The target is a Crp/Fnr family transcriptional regulator.

Target sequence: MEKATCFPSHEMNNTHVFSEQSLKILDSVMSVTSYKKGANIFWEGDSADKLFFIVQGHVKLFKSAYDGRDLVLHYFMDGDLFGSISSLGSAEHAFTATAVSDCSIGVIAEKDLEPLLISNSSLSFEFMKWNGMMGQFTQIKLRDLIFYGKTGALASTLLRMIHGFSRTEPDGIHFTISLTNTDLAQLIGSTRETVNRMLQAWKKDGAIDYYHGSIVIKDLDYIKAICHCEDKCPLPICRL

Starting nanobody, with sequential numbering: EVQLVESGGGLVQAGGSLRLSCVASGITIERKAMAWYRQPPGNERDWVATIYSVLKSYADSVKGRFTVSRDNAKNTLYLQMNSLEPEDTATYYCWDTRRDIWGQGTLVTVSS

The two are predicted to dock like this:
């Protein structure tokens, strides 16, 4: 049987809603900039006057809590757009964006984009779709964090990793991305120790195992049950 | 199953040109971030170029000399390499950035 997932097999970037013509228009006002791994692209509180298109690399959008836990709200990858401008949202960044790898990023200044949005209704409509989709992703992330506890949030995170970062083998589902227990903790607003405890419990129950130090999912239905996955997740937002 | 098959490598004199192809099967490459890497003899793989739709990025060492492109109808990724230098000698790979899927590679040798 083909692997059963609540996530259709696809690697949709959040710019999927833009037509190729609109991407050409955006390209015409981009300046490509390099960021080294660990560099901040913007800090919380900075003026929100640019959008960022990832051509190559990974970026996390995160906020630190007073208790020292970090929450990664979004993990952006090649082909994703992130950032904010006053025309599409808030005037200041509520989160910090950090390069998780070396990145090549197309920077779009608000001053160059706003006239295009005013004069091109198709582009503006696609930005409205993009903004709406990002809102839906945030709502589903909030649901995952609140409704089913940290255990459910971890389960849903692993399921989203299957989408685009997995390979099915005879011994189970393997991941092609390596996230540490610290990384997983940040994605669910928890601690490395809590994530480790949950993963060890799932290994004891036979739902996961390890292969060369990486998680292998042995019982996909067990994981789905924890986060109540019904295999009907919205396609553009069923991702890491 | 997703497969990537590179071709077009060979021996070329310095200053020459080659065009590499990567034919994909099992996925469509339209709107996927696809990359070219190269592995010089005895060294690690180095990033060469990435393409997503019309957006392209290049390593500094190849800017202005190499062009990445694709033909969605043929589901094929290309790398046009001009003004080749002996330091460009490597096995060239195409790569699906999300699935960590590599082709078998095609050898390019640039003689002085």
């Amino acid at each position: 049987m083909e692997k059963a997932t609540c996530f259709p097999s696809h690697e949709m970037n959040n710019t999927h809603v833009f037509s190729e013509q609109s991407l050409k228009i955006l390209d015409s006002v981009m300046s490509v900039t390099s960021y080294k791994k660990g560099a901040n692209i913007f800090w919380e509180g900075d003026s929100a006057d640019k959008l960022f298109f990832i051509v190559q690399g990974h970026v996390k959008l995160f906020k630190s809590a007073y208790d020292g836990r970090d929450l990664v709200l979004h993990y952006f990858m090649d082909g994703d757009l992130f950032g904010s401008i006053s025309s599409l949202g808030s005037a200041e960044h509520a989160f910090t964006a950090t390069a998780v790898s070396d990145c090549s990023i197309g920077v779009i200044a608000e001053k160059d984009l706003e006239p295009l949005l005013i004069s091109n209704s198709s582009l503006s409509f696609e930005f409205m779709k993009w903004n709406g989709m990002m809102g839906q992703f945030t709502q589903i992330k909030l649901r995952d964090l609140i409704f089913y506890g940290k255990t459910g949030a971890l389960a849903s995170t692993l399921l989203r990793m299957i989408h685009g970062f997995s390979r099915t083998e005879p011994d189970g589902i393997h991941f092609t991305i390596s996230l540490t227990n610290t990384d997983l903790a940040q994605l669910i607003g928890s601690t490395r120790e809590t994530v480790n405890r949950m993963l060890q419990a799932w290994k004891k129950d036979g739902a996961i195992d390890y292969y060369h130090g990486s998680i292998v999912i042995k019982d996909l239905d067990y994981i789905k049950a924890i986060c109540h996955c019904e295999d009907k997740c919205p396609l553009p937002i069923c991702r890491l | 199953e997703v497969q990537l098959v590179e071709s077009g490598g060979g021996l070329v004199q310095a200053g020459g040109s080659l065009r590499l192809s990567c034919v994909a099967s099992g996925i469509t490459i339209e709107r996927k971030a696809m990359a070219w890497y190269r592995q010089p003899p005895g060294n690690e793989r180095d990033w060469v170029a990435t393409i997503y739709s019309v957006l392209k990025s290049y390593a500094d060492s190849v800017k202005g000399r190499f062009t990445v492109s694709r033909d969605n109808a043929k589901n094929t990724l290309y790398l046009q390499m001009n003004s080749l230098e002996p330091e460009d000698t490597a096995t060239y790979y195409c790569w699906d950035t999300r699935r960590d899927i590599w082709g078998q590679g095609t050898l390019v040798t640039v003689s002085s």

All structures and binding outcomes here are computed rather than measured.

## Round 1

The binder's R98, in CDR3, touches target E11 and M77 and forms backbone-mediated hydrogen bonds with D78 and T176. Does R98→D weaken or strengthen association with the target?

Prediction: It weakens it greatly. No reliable pose emerges, perhaps because a short, negative side chain cannot replace arginine between two acidic residues.

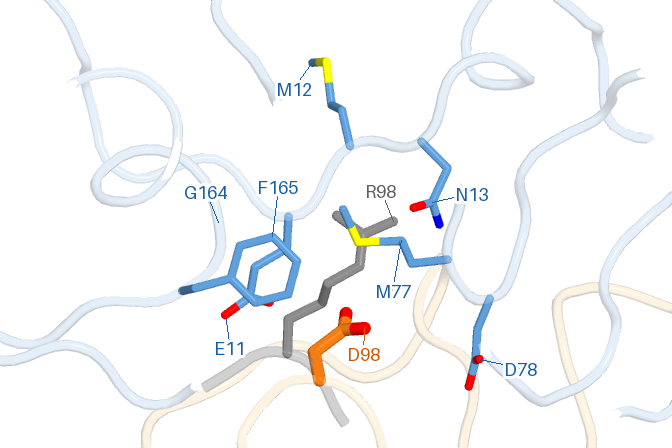
R98→D near target E11, M77 and D78, with the old side chain gray, the new one orange and target residues blue. Each close-up shows one of several predicted models, with close polar atoms joined by dashes; the discussion ignores those that don't recur across predictions.

## Round 2

L55, in CDR2, rests against target D27, M30 and F53. How does binding shift, if at all, with L55→S?

Prediction: Sharply downward. The model cannot place the binder with confidence. Serine is probably too small and polar for this largely hydrophobic patch.

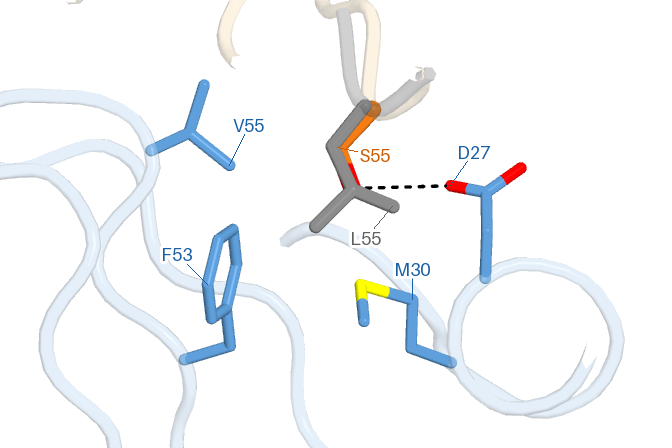
L55→S beside target D27, M30 and F53.

## Round 3

In CDR1, R31 touches target L23 and hydrogen-bonds to the F18 backbone, while A33 meets D78. The binder's S57, in CDR2, hydrogen-bonds to target S104. Does R31→Q/A33→I/S57→T strengthen the hold?

Prediction: No, binding weakens. The pose is uncertain, and no single mutation can be blamed.

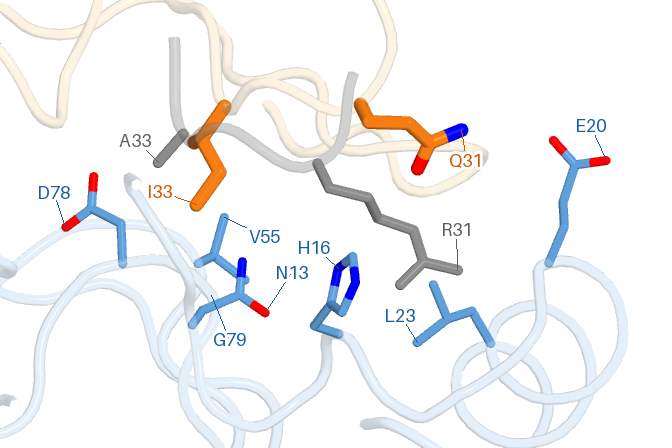
R31→Q/A33→I near target E20, L23 and D78.

## Round 4

S53, in CDR2, grazes target E20 and L23. In CDR3, T97 hydrogen-bonds to target D78, and D100 has no steady partner. Does S53→G/T97→K/D100→F weaken or strengthen association?

Prediction: It weakens it greatly. With no dependable pose, contacts cannot explain the loss.

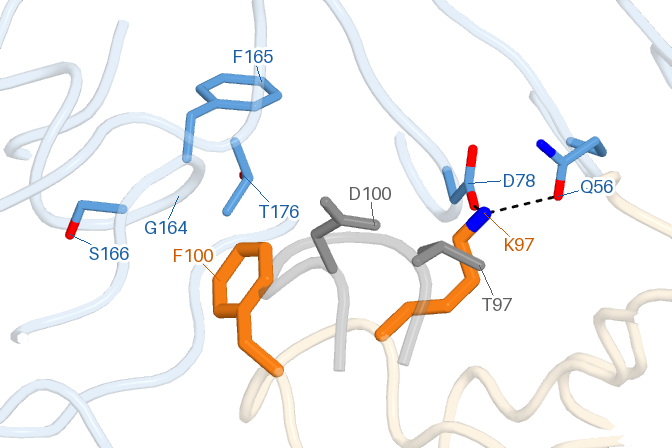
T97→K/D100→F near target D78, F165 and T176.

## Round 5

The binder's L55 lies against target D27, M30 and F53. Which way, if any, does L55→I move binding?

Prediction: Upward, and this becomes the baseline. Isoleucine touches the same residues, so its branching may simply fit better while preserving the hydrophobic bulk that serine lacks.

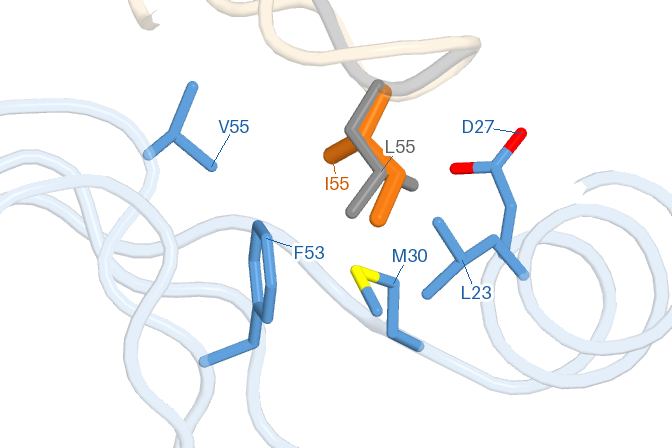
L55→I beside target D27, M30 and F53.

## Round 6

In the new baseline, the binder's D100 touches target T176. Does D100→Y tighten the grip?

Prediction: No, it loosens, so the baseline stays. Tyrosine also touches T176, but the binder's R98 loses its backbone hydrogen bond to that residue. In this pose, the ring may disturb the loop without finding new partners.

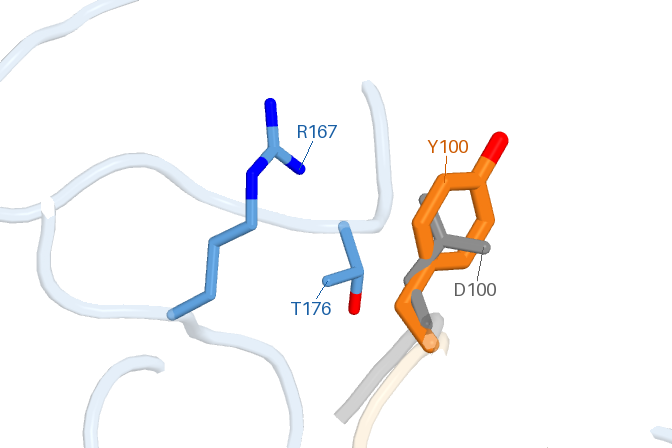
D100→Y beside target R167 and T176.

## Round 7

The binder's A33 touches target D78, its T97 hydrogen-bonds to the same aspartate, and its D100 meets T176. Does A33→L/T97→R/D100→Y weaken or strengthen association?

Prediction: It strengthens it greatly, and all three mutations enter the baseline. The pose shifts, and L33 still touches target D78. R97 lies along target M77 and D78 and hydrogen-bonds to the D78 backbone, despite the nearby positive R239. Y100 reaches target M77, F165 and I177.

Elsewhere, the binder's S53 gains a hydrogen bond to target E20 and framework W47 meets V55, while hydrogen bonds to target F18 and Q56 disappear. Since D100→Y alone is unfavorable, the tyrosine may need this new pose, but credit belongs to the combination.

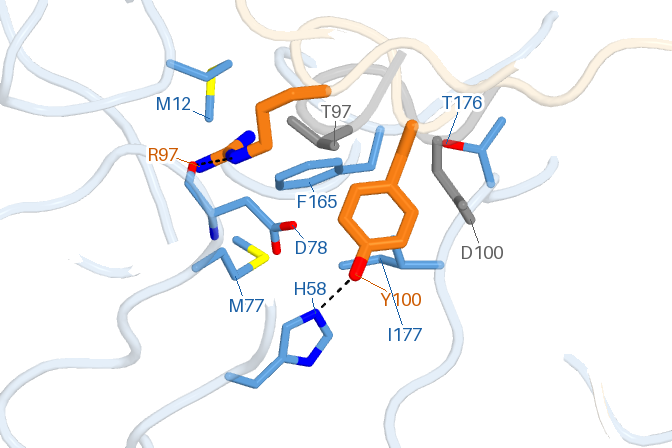
T97→R/D100→Y near target M77, D78 and F165, with the old binder laid onto the new pose.

## Round 8

The binder's R31 now touches target E20, its I55 meets D27 and F53, and its Y100 lies against M77, F165 and I177. How does binding respond to R31→K/I55→L/Y100→D?

Prediction: It drops steeply. K31 only brushes target E20, L55 adds L23, and D100 trades the hydrophobic partners for T176. The binder's S53 also loses its hydrogen bond to E20. Removing the ring plausibly matters, though it is not tested alone.

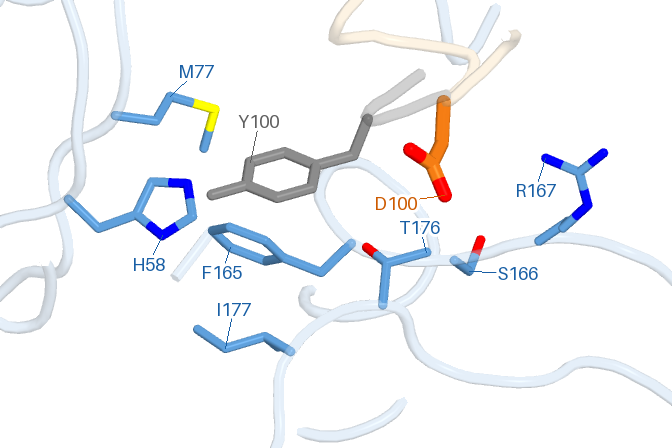
Y100→D near target M77, F165, T176 and I177.

## Round 9

Y52, in CDR2, hydrogen-bonds to target N13 and T15 and rests against L23 and F53. The binder's R97 engages target M77 and D78, and its R98 touches H10. Does Y52→Q/R97→M/R98→S strengthen the hold?

Prediction: No, binding becomes far weaker. No credible pose remains, possibly because two well-connected side chains go at once.

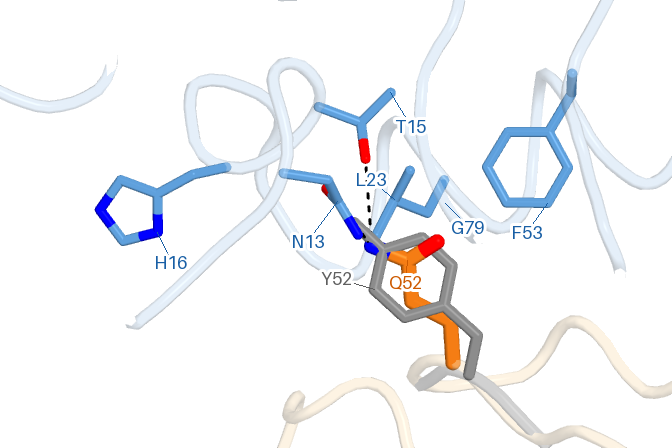
Y52→Q near target N13, T15, L23 and F53.

## Round 10

The binder's R97 runs along target M77 and D78, hydrogen-bonding to the D78 backbone, with R239 nearby. Does R97→K weaken or strengthen association?

Prediction: It weakens it greatly. Lysine forms a salt bridge with target D78 but gives up M77 and the backbone bond, and the binder's W95 loses touch with D78. Positive charge alone seems insufficient without arginine's flat, multiply hydrogen-bonding tip.

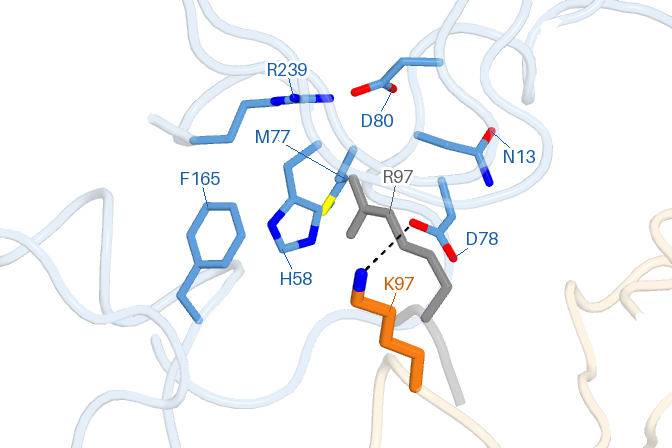
R97→K near target M77, D78, D80 and R239.

## Round 11

The binder's R31, L33 and S57 touch target E20, D78 and V55, respectively. Where does R31→E/L33→Q/S57→N take binding?

Prediction: Far downward. The binder has no trustworthy placement. Glutamate may be repelled by target E20, but the other mutations could also contribute.

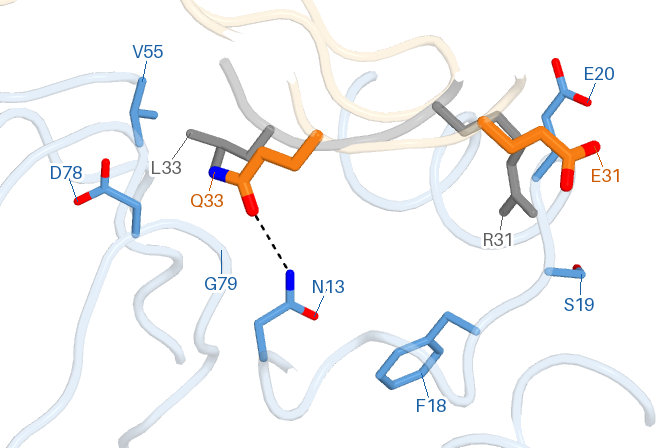
L33→Q/R31→E near target E20, V55 and D78.

## Round 12

The binder's L33 meets target D78. In CDR3, the R99 backbone hydrogen-bonds to target T176, and I101 grazes R167 and T176. Does L33→K/R99→I/I101→T improve the grip?

Prediction: No, it is much weaker. Although lysine could in principle pair with D78, no convincing pose appears, and the cause stays unresolved.

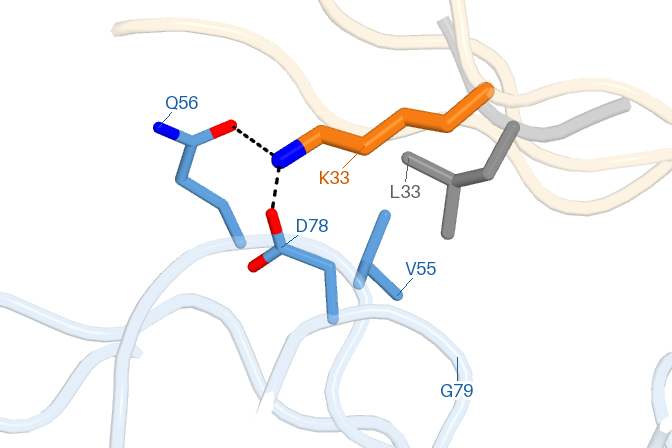
L33→K near target V55, Q56 and D78.

## Round 13

In the current baseline, the binder's R98 touches only target H10. Does R98→D weaken or strengthen association here?

Prediction: It strengthens it, and D98 joins the baseline. Aspartate lies against target E11 and hydrogen-bonds to the M12 backbone. The contrast with round 1 probably reflects the shifted pose: R97 now holds the D78 backbone, freeing position 98 for another role.

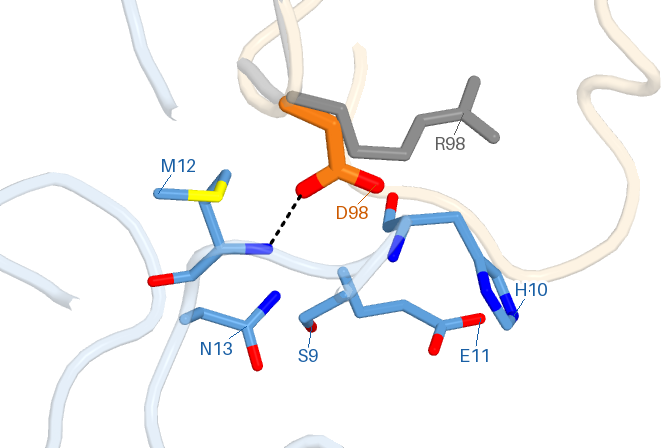
R98→D near target H10, E11 and M12.

## Round 14

The binder's R97 now touches target M12, M77 and D78, hydrogen-bonds to the M12 and D78 backbones, and forms a salt bridge with D80. How does binding shift with R97→N?

Prediction: Downward. Asparagine keeps only the D78 backbone bond, and the binder's R99 loses its bond to target T176. A short, neutral side chain apparently cannot span this site.

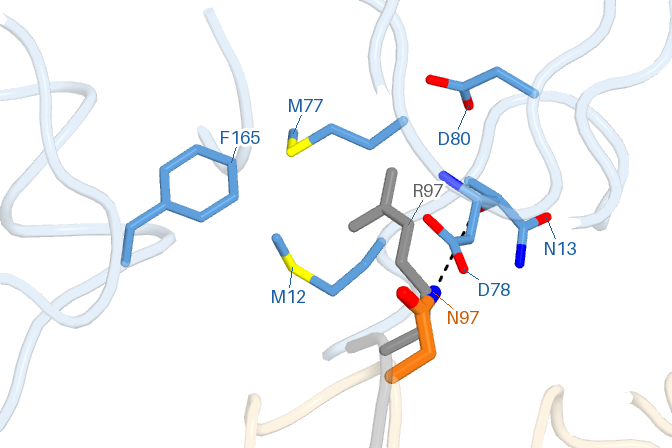
R97→N near target M12, M77, D78 and D80.

## Round 15

T50, in CDR2, touches target V55. The binder's R99 bonds through its backbone to target T176, and its Y100 rests against H58, F165 and T176. Does T50→V/R99→V/Y100→R strengthen the hold?

Prediction: No, binding weakens. V50 keeps target V55, but V99 loses the T176 bond and only skims S9. R100 forms a salt bridge with target E11 and a hydrogen bond to the G164 backbone. These gains may not repay the lost aromatic contacts, though neighboring interactions also rearrange.

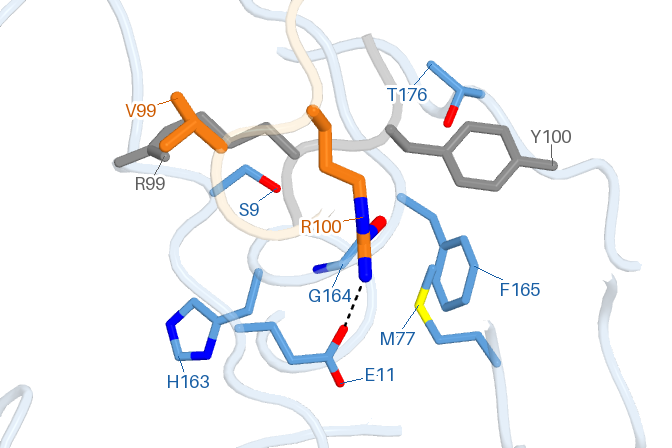
Y100→R/R99→V near target E11, G164, F165 and T176.

## Round 16

The binder's L33 touches target D78, and its Y52 engages N13, T15, L23 and F53. Its D98 meets target E11 and bonds to the M12 backbone. Does L33→I/Y52→T/D98→E weaken or strengthen association?

Prediction: It weakens it greatly, leaving the pose in doubt. Losing tyrosine's reach is a plausible cause, but the two subtler mutations cannot be cleared.

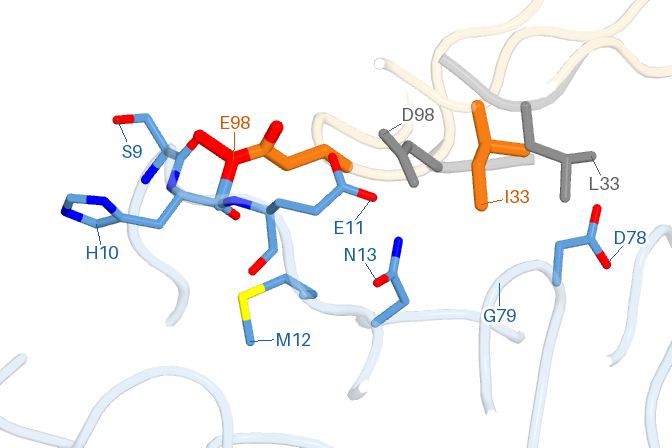
D98→E/L33→I near target E11, M12 and D78.

## Round 17

The binder's R97 links target M12, M77, D78 and D80. What does R97→M do to binding?

Prediction: It lowers it. Methionine lies against target M77, D78 and F165 but makes none of arginine's polar bonds, and the binder's D98 loses its bond to M12. Length alone seems insufficient too.

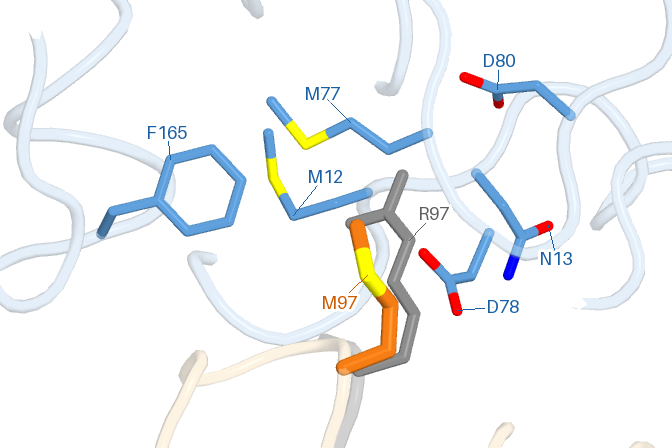
R97→M near target M77, D78, D80 and F165.

## What the predictions favor

The best design comes from round 13 and carries A33→L/L55→I/T97→R/R98→D/D100→Y. It has a confidently modelled interface and is predicted to bind far better than the start.

Final sequence: EVQLVESGGGLVQAGGSLRLSCVASGITIERKLMAWYRQPPGNERDWVATIYSVIKSYADSVKGRFTVSRDNAKNTLYLQMNSLEPEDTATYYCWDRDRYIWGQGTLVTVSS

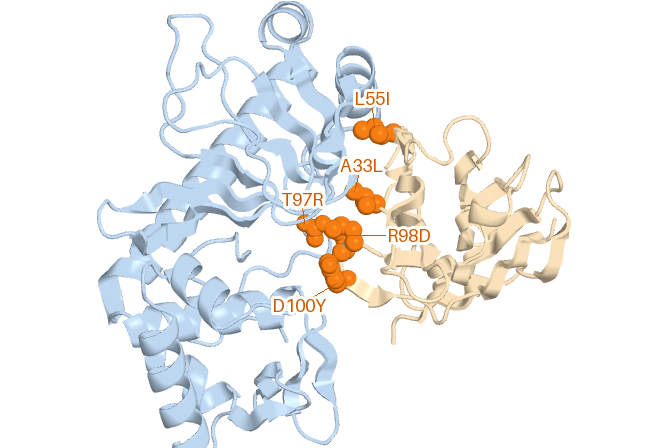
The final complex, with the target pale blue, the binder pale orange and side chains that differ from the start as orange spheres.

In CDR3, the predictions most clearly favor arginine at binder position 97, combining hydrogen bonds to the target's M12 and D78 backbones with a salt bridge to D80. With that arginine in place, they favor aspartate at 98, facing the M12 backbone, and tyrosine at 100, against target H58, F165 and T176. Both are unfavorable as single changes in the earlier pose.

In CDR2, they favor hydrophobic isoleucine at 55, against target D27 and F53. The binder's Y52 offers a hydroxyl to target N13 and T15 and a ring to L23 and F53. Its L33 lies against target D78. Both seem worth keeping, although neither is tested alone.

The predictions argue against serine at binder position 55, against lysine, asparagine or methionine at 97, and against trading close-fitting contacts for a new salt bridge.